# Substitutions in a minibinder modelled against a HicB-like antitoxin

The starting design was an 86-residue helical minibinder set against the HicB-like antitoxin of toxin-antitoxin system domain-containing protein from Bacillota, whose sequence here may represent one domain.

Target: MKTLSDYMKMNYRMEIVEDAEEGGFVVSFPELSGCLTCGDTKEKAIVNAIDAKRAWFEAALEAGMEINIPGAPSKDI

Starting design: EKLEVKDLLRLVKAASNGKGFEKALSKLTVENIKKLSVTQLSVILTQLFKVAKNKEEFKEKIKELIKKAEKEYRIALRAWFKRVFQ

Co-folded model of the target and the binder:
Amino acid sequence: MKTLSDYMKMNYRMEIVEDAEEGGFVVSFPELSGCLTCGDTKEKAIVNAIDAKRAWFEAALEAGMEINIPGAPSKDI
Amino acid sequence: EKLEVKDLLRLVKAASNGKGFEKALSKLTVENIKKLSVTQLSVILTQLFKVAKNKEEFKEKIKELIKKAEKEYRIALRAWFKRVFQ
């Protein structure tokens, strides 16, 4: 099976969206269900997203969650 | 006192019978979510959504959290909510 290191090398799509109501930026990986974070600036949100991706894989591997392979069609939720 | 994401995810994974789900749902309080990172929270919510038998009730619970949560969590919860309940 693939390891955390293997998944961290894969290229998952990243989205950045500004929160129009209160400001700040949300970064998510649509191919990784529920993998998102935020930051006060785009730069901070992107830095936080790198850590969020790692934390997501750690949780997924520990709990036996399904992990999508990047580039396949995904039904983002 | 200490909320461990791994224990919550295991509880949710075992929650097909409903009791694990209700226990996990009862732990989604403003005080407890502050013990989680935004990512840990969104992971837990996503897994709970997948097993929720009454998704409308779950939706209403999340709306209540959004009203009460601190700004950082509120922004993340709104983003998660839009992706899941669009």

All structures and changes in binding described here were computed, and none was observed experimentally.

Binder helix 4 lay across the target's Ser33–Leu36 segment and neighbouring helix, with Thr39 and Ser42 hydrogen-bonded to target backbone. Helix 6 presented Lys71, Arg74 and Arg78 to the target's acidic patch of Asp19, Glu21 and Glu22, while helix 1 reached target Glu62 and Ala63. Each trial modified the working design, the highest-ranked so far.

## Trial 1

The combination p.Val38Pro + p.Thr39Ser + p.Arg83Leu ranked lower. In helix 4, Ser39 lacked threonine's hydrogen bond to the target's Leu36 backbone. In helix 6, nonpolar Leu83 could not reproduce arginine's salt bridges to target Glu15 and Asp76.

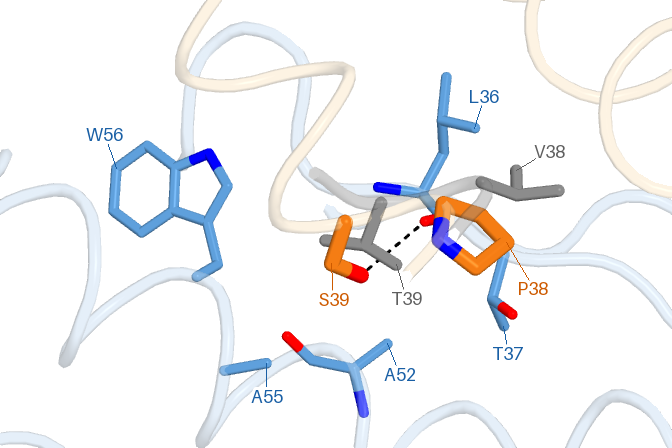
Substitutions p.Val38Pro + p.Thr39Ser near target Leu36, Thr37 and Ala52, with old side chains gray, new ones orange and target residues blue. Here and below, any dashes link polar atoms that lie close in one sampled model; some don't hold up in repeat predictions, and the text doesn't count them.

## Trial 2

Without the change at 83, p.Val38Pro + p.Thr39Ser still ranked lower. The same hydrogen bond disappeared, and binder Val43 and Thr46 again left target Met65 and Ser33. Proline, which lacks a backbone NH, may have disturbed helix 4, although its effect was not isolated.

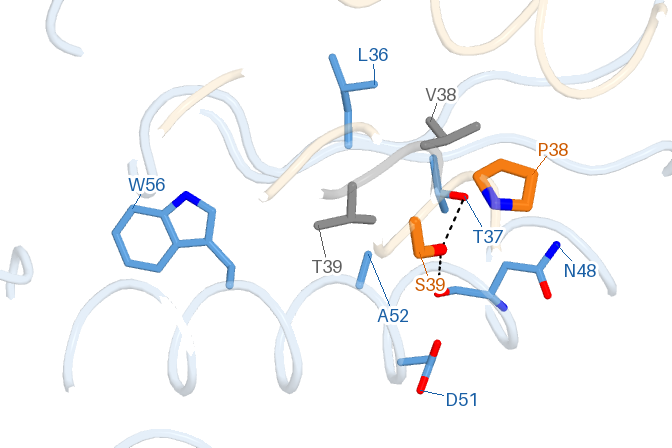
Substitutions p.Val38Pro + p.Thr39Ser with target Leu36, Thr37, Asn48 and Ala52.

## Trial 3

The rank hardly moved with p.Lys23Arg + p.Trp80Phe. Binder position 23, in helix 2, made no lasting target contact, and Trp80 had only brushed target Leu36, so there was probably little to lose.

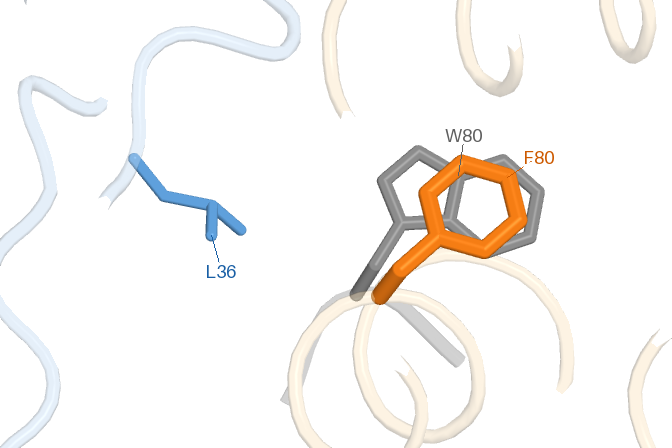
Substitution p.Trp80Phe beside target Leu36.

## Trial 4

The variant p.Lys50Tyr + p.Lys71Ile + p.Arg74Glu ranked far lower and could not be placed reliably. Binder Lys50 had only grazed target Ser33, whereas Lys71 and Arg74 had both engaged target Glu22. Repulsion between Glu74 and the acidic patch is a plausible cause.

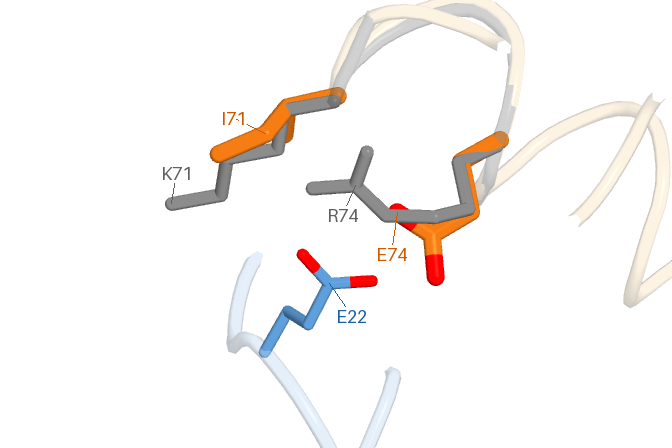
Substitutions p.Lys71Ile + p.Arg74Glu near target Glu22, laid onto the earlier design's pose.

## Trial 5

A lower rank followed p.Lys13Gln + p.Arg78Ile. Binder Gln13 preserved the hydrogen bond to the target's Ala63 backbone, but Ile78 replaced none of arginine's salt bridges to target Asp19, Glu21 and Glu22, making it the likelier liability.

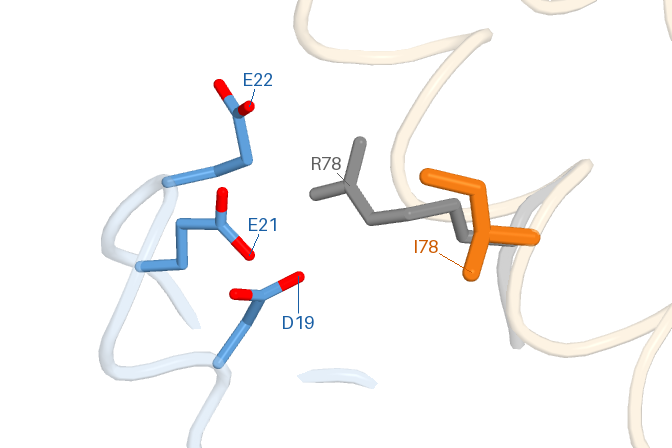
Substitution p.Arg78Ile facing target Asp19, Glu21 and Glu22.

## Trial 6

With p.Val38Phe + p.Ala79Phe + p.Trp80Ile, the design ranked far lower. Phe38 settled against target Leu36 and Thr37, Phe79 reached target Asp19 as well as Val26, and Ile80 made no lasting contact. Binder Thr39 and Lys71 lost their hydrogen bonds to target backbone, suggesting that the added bulk displaced them.

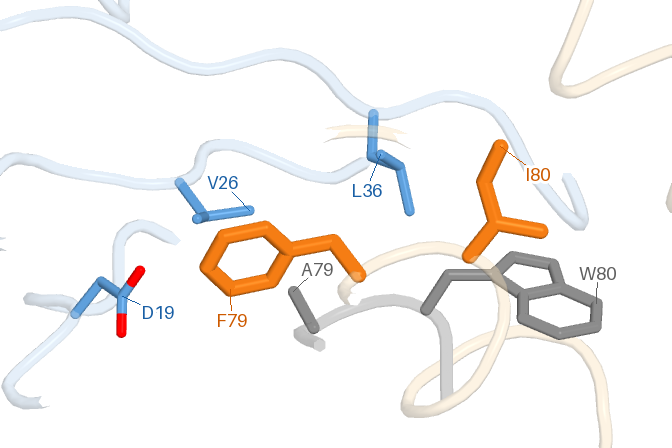
Substitutions p.Ala79Phe + p.Trp80Ile near target Asp19, Val26 and Leu36.

## Trial 7

The pair p.Ser42Ile + p.Lys71Glu ranked far lower, yielding no dependable pose. Branched isoleucine may not have fitted where serine had bonded to the target's Gly34 backbone, and Glu71 would have faced a like charge in target Glu22.

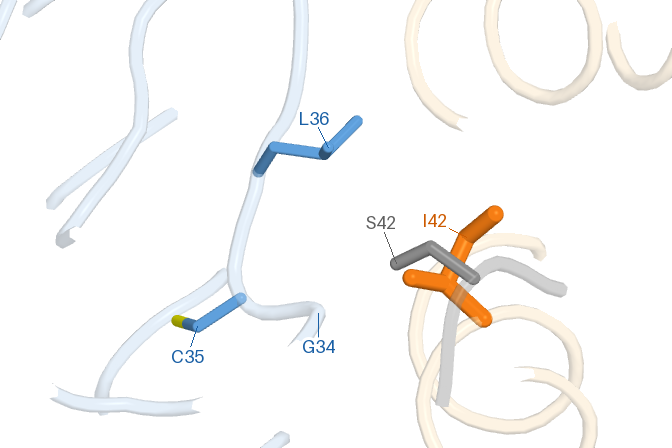
Substitution p.Ser42Ile beside target Gly34, Cys35 and Leu36.

## Trial 8

Introducing p.Val43Phe + p.Lys71Ile + p.Arg74Ala left the rank about level. Phe43 kept valine's contacts with target Trp56 and Met65 and added Ala59 and Ala60, while the binder's Lys71 hydrogen bond and Arg74 salt bridge to target Glu22 vanished. Broader hydrophobic packing may have offset those losses.

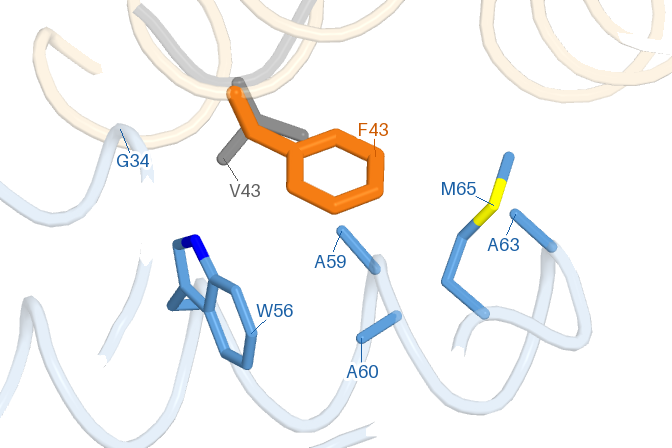
Substitution p.Val43Phe among target Trp56, Ala59, Ala60 and Met65.

## Trial 9

The design ranked lower with p.Val43His + p.Gln47Val. His43 still met target Trp56 and Met65, but its polar ring perhaps suited this hydrophobic surface poorly. The shorter Val47 scarcely reached target Met65, against which glutamine had rested.

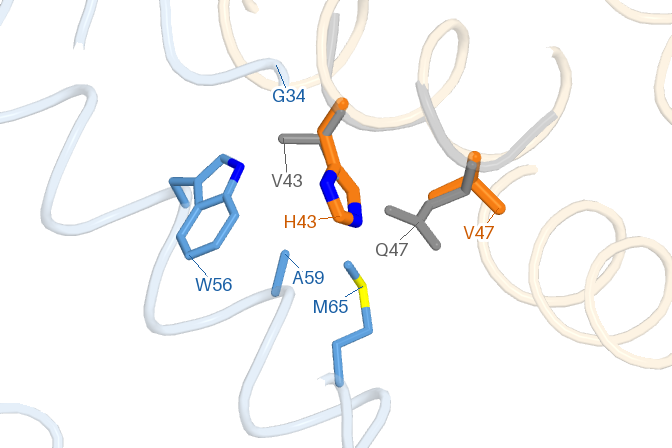
Substitutions p.Val43His + p.Gln47Val near target Trp56 and Met65.

## Trial 10

Combining p.Val38Phe + p.Ser42Ala gave a far lower rank. Phe38 leaned on target Leu36, and Ala42 gave up serine's bond to target Gly34. As in trial 6, binder Thr39 lost its hydrogen bond, which suggests that phenylalanine at 38 unseated helix 4.

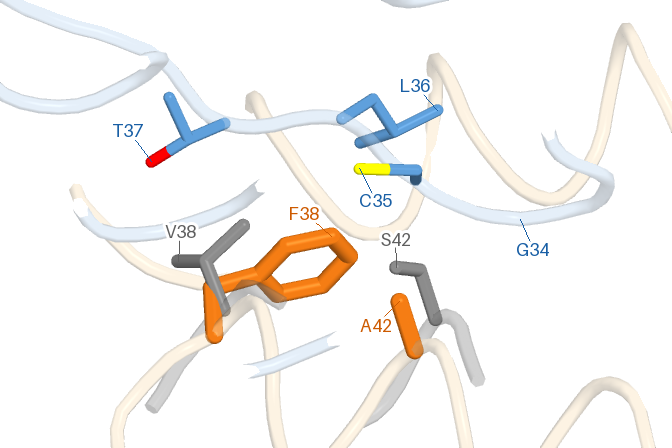
Substitutions p.Val38Phe + p.Ser42Ala along target Gly34 to Thr37.

## Trial 11

The variant p.Leu3Ile + p.Thr39Ser + p.Ala76Leu ranked higher and became the working design. The pose shifted. Ser39 exchanged threonine's bond to target Leu36 for hydrogen bonds to Thr37 and the Asn48 backbone. Leu76, in helix 6, packed against target Leu36 and Thr37, where alanine had only skimmed Leu36, and binder Lys13 gained a salt bridge to target Glu62.

Ile3 stayed off the interface. The longer hydrophobic side chain at 76 and the new hydrogen bonds may both have helped, but neither was tested alone.

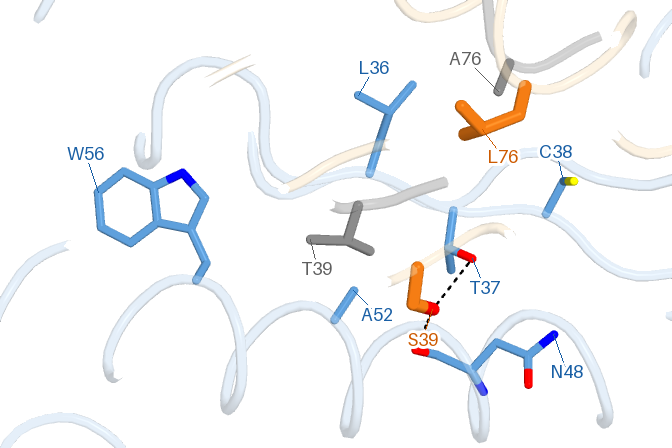
Substitutions p.Thr39Ser + p.Ala76Leu with target Leu36, Thr37, Asn48 and Ala52.

## Trial 12

Against this new working design, p.Lys13Tyr + p.Val38Pro + p.Phe49Tyr ranked far lower. Tyr13 lay against target Ala59 and Glu62 but forfeited the salt bridge, and Tyr49 made no lasting contact. Pro38 retained valine's contact with target Cys38, so any harm from it more likely involved the binder's backbone.

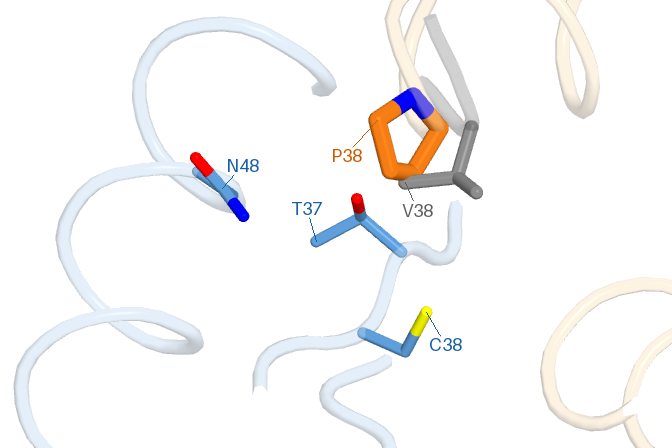
Substitution p.Val38Pro near target Thr37, Cys38 and Asn48.

## Trial 13

The set p.Ser39Thr + p.Ser42Tyr + p.Glu72Trp ranked far lower, and its placement was uncertain. Binder Glu72 had been marginal to the interface, whereas Ser42 had bonded to the target backbone at Gly34 and Leu36. Tyrosine was probably too large there, although the other substitutions may have contributed.

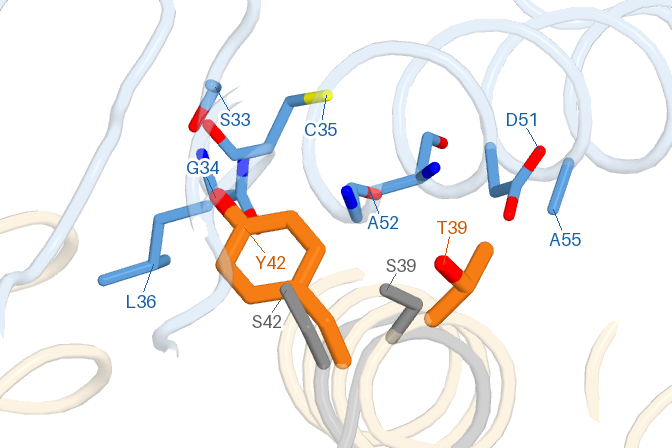
Substitutions p.Ser39Thr + p.Ser42Tyr near target Gly34, Leu36 and Ala52, laid onto the earlier design's pose.

## Trial 14

A higher rank came with p.Ser42Ala + p.Phe85Tyr, and both were carried forward. Ala42 traded serine's hydrogen bonds for packing against target Leu36, binder Ser39 released target Asn48, and Tyr85 made no lasting contact. These contacts do not readily explain the gain. Small, helix-favoring alanine may have suited the shifted pose, given that it had fared poorly in the original design alongside Phe38.

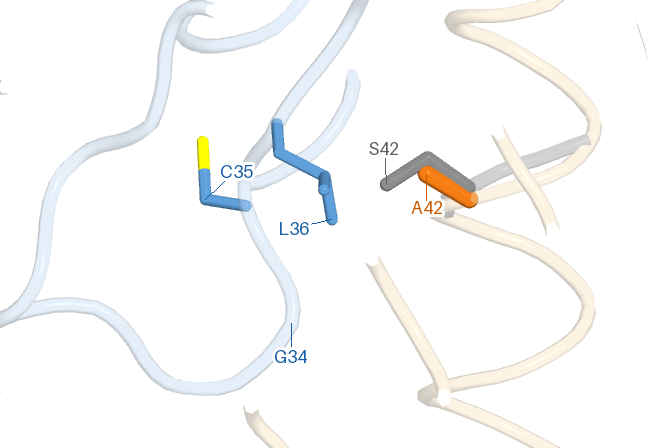
Substitution p.Ser42Ala against target Gly34, Cys35 and Leu36.

## Trial 15

The pair p.Val43Pro + p.Glu72Lys ranked lower. Pro43 kept valine's contacts with target Ala55 and Trp56, and position 72 remained peripheral. Binder Thr46, a turn further along, stopped packing against target Gly34, consistent with proline distorting helix 4.

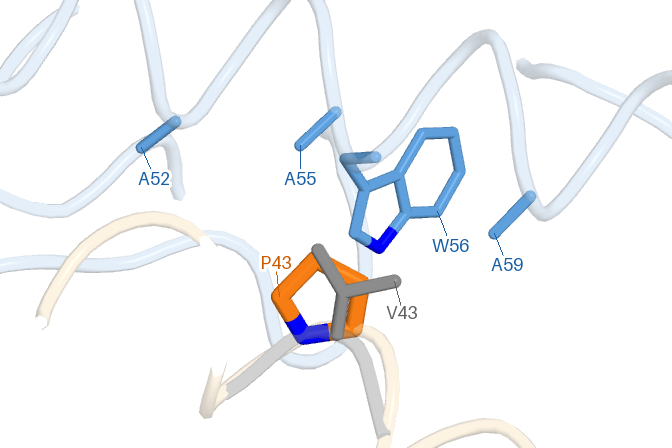
Substitution p.Val43Pro near target Ala55 and Trp56.

## Trial 16

Adding p.Lys13Tyr + p.Ile62Val + p.Trp80Phe lowered the rank. Tyr13 rested on target Ala63 without the Glu62 salt bridge, and binder Val62 stayed off the interface. Trp80 had come to pack against target Gly34 and Leu36, which Phe80 largely failed to do, so this substitution may have cost more than in trial 3.

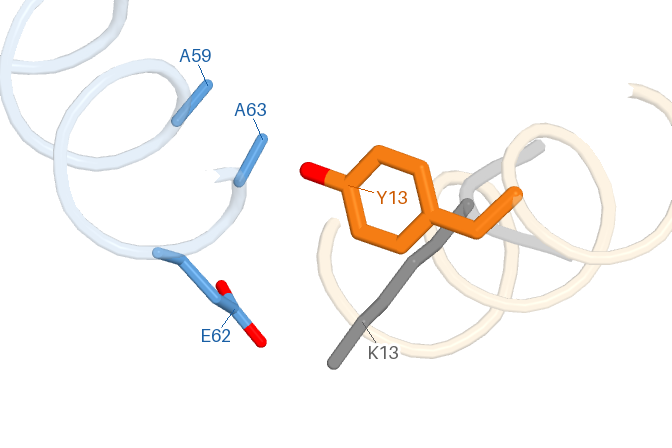
Substitution p.Lys13Tyr near target Ala59, Glu62 and Ala63, with the old binder laid onto the new pose.

## The final design and the target's preferences

The best design came from trial 14 and carried p.Leu3Ile + p.Thr39Ser + p.Ser42Ala + p.Ala76Leu + p.Phe85Tyr. It ranked far higher than the start, with a confidently predicted interface.

Final design: EKIEVKDLLRLVKAASNGKGFEKALSKLTVENIKKLSVSQLAVILTQLFKVAKNKEEFKEKIKELIKKAEKEYRILLRAWFKRVYQ

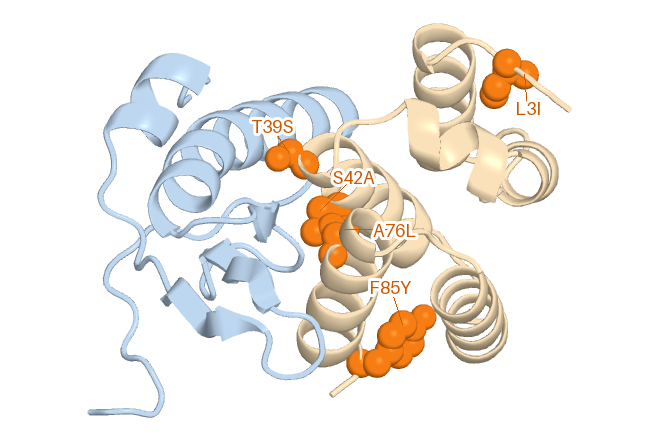
The final complex, with the target pale blue, the binder pale orange and side chains differing from the start as orange spheres.

The predictions favored close packing around target Leu36, with a small residue at binder position 42 and larger hydrophobic ones, Leu76 and Trp80, from helix 6. Along helix 4, they favored valine at 38, a hydroxyl at 39 to bond with target Thr37, and a nonpolar side chain at 43 against target Trp56.

Around this core they favored positive charge: Arg78 at the target's acidic patch, Lys13 at target Glu62 and Arg83 at target Glu15. Lys71 and Arg74 also engaged the patch, although neutral replacements were tolerated alongside Phe43.

With the caution that substitutions were always tested in groups, the predictions argued against proline in helix 4, phenylalanine at 38, bulk at 42, histidine at 43, and acidic side chains at 71 or 74.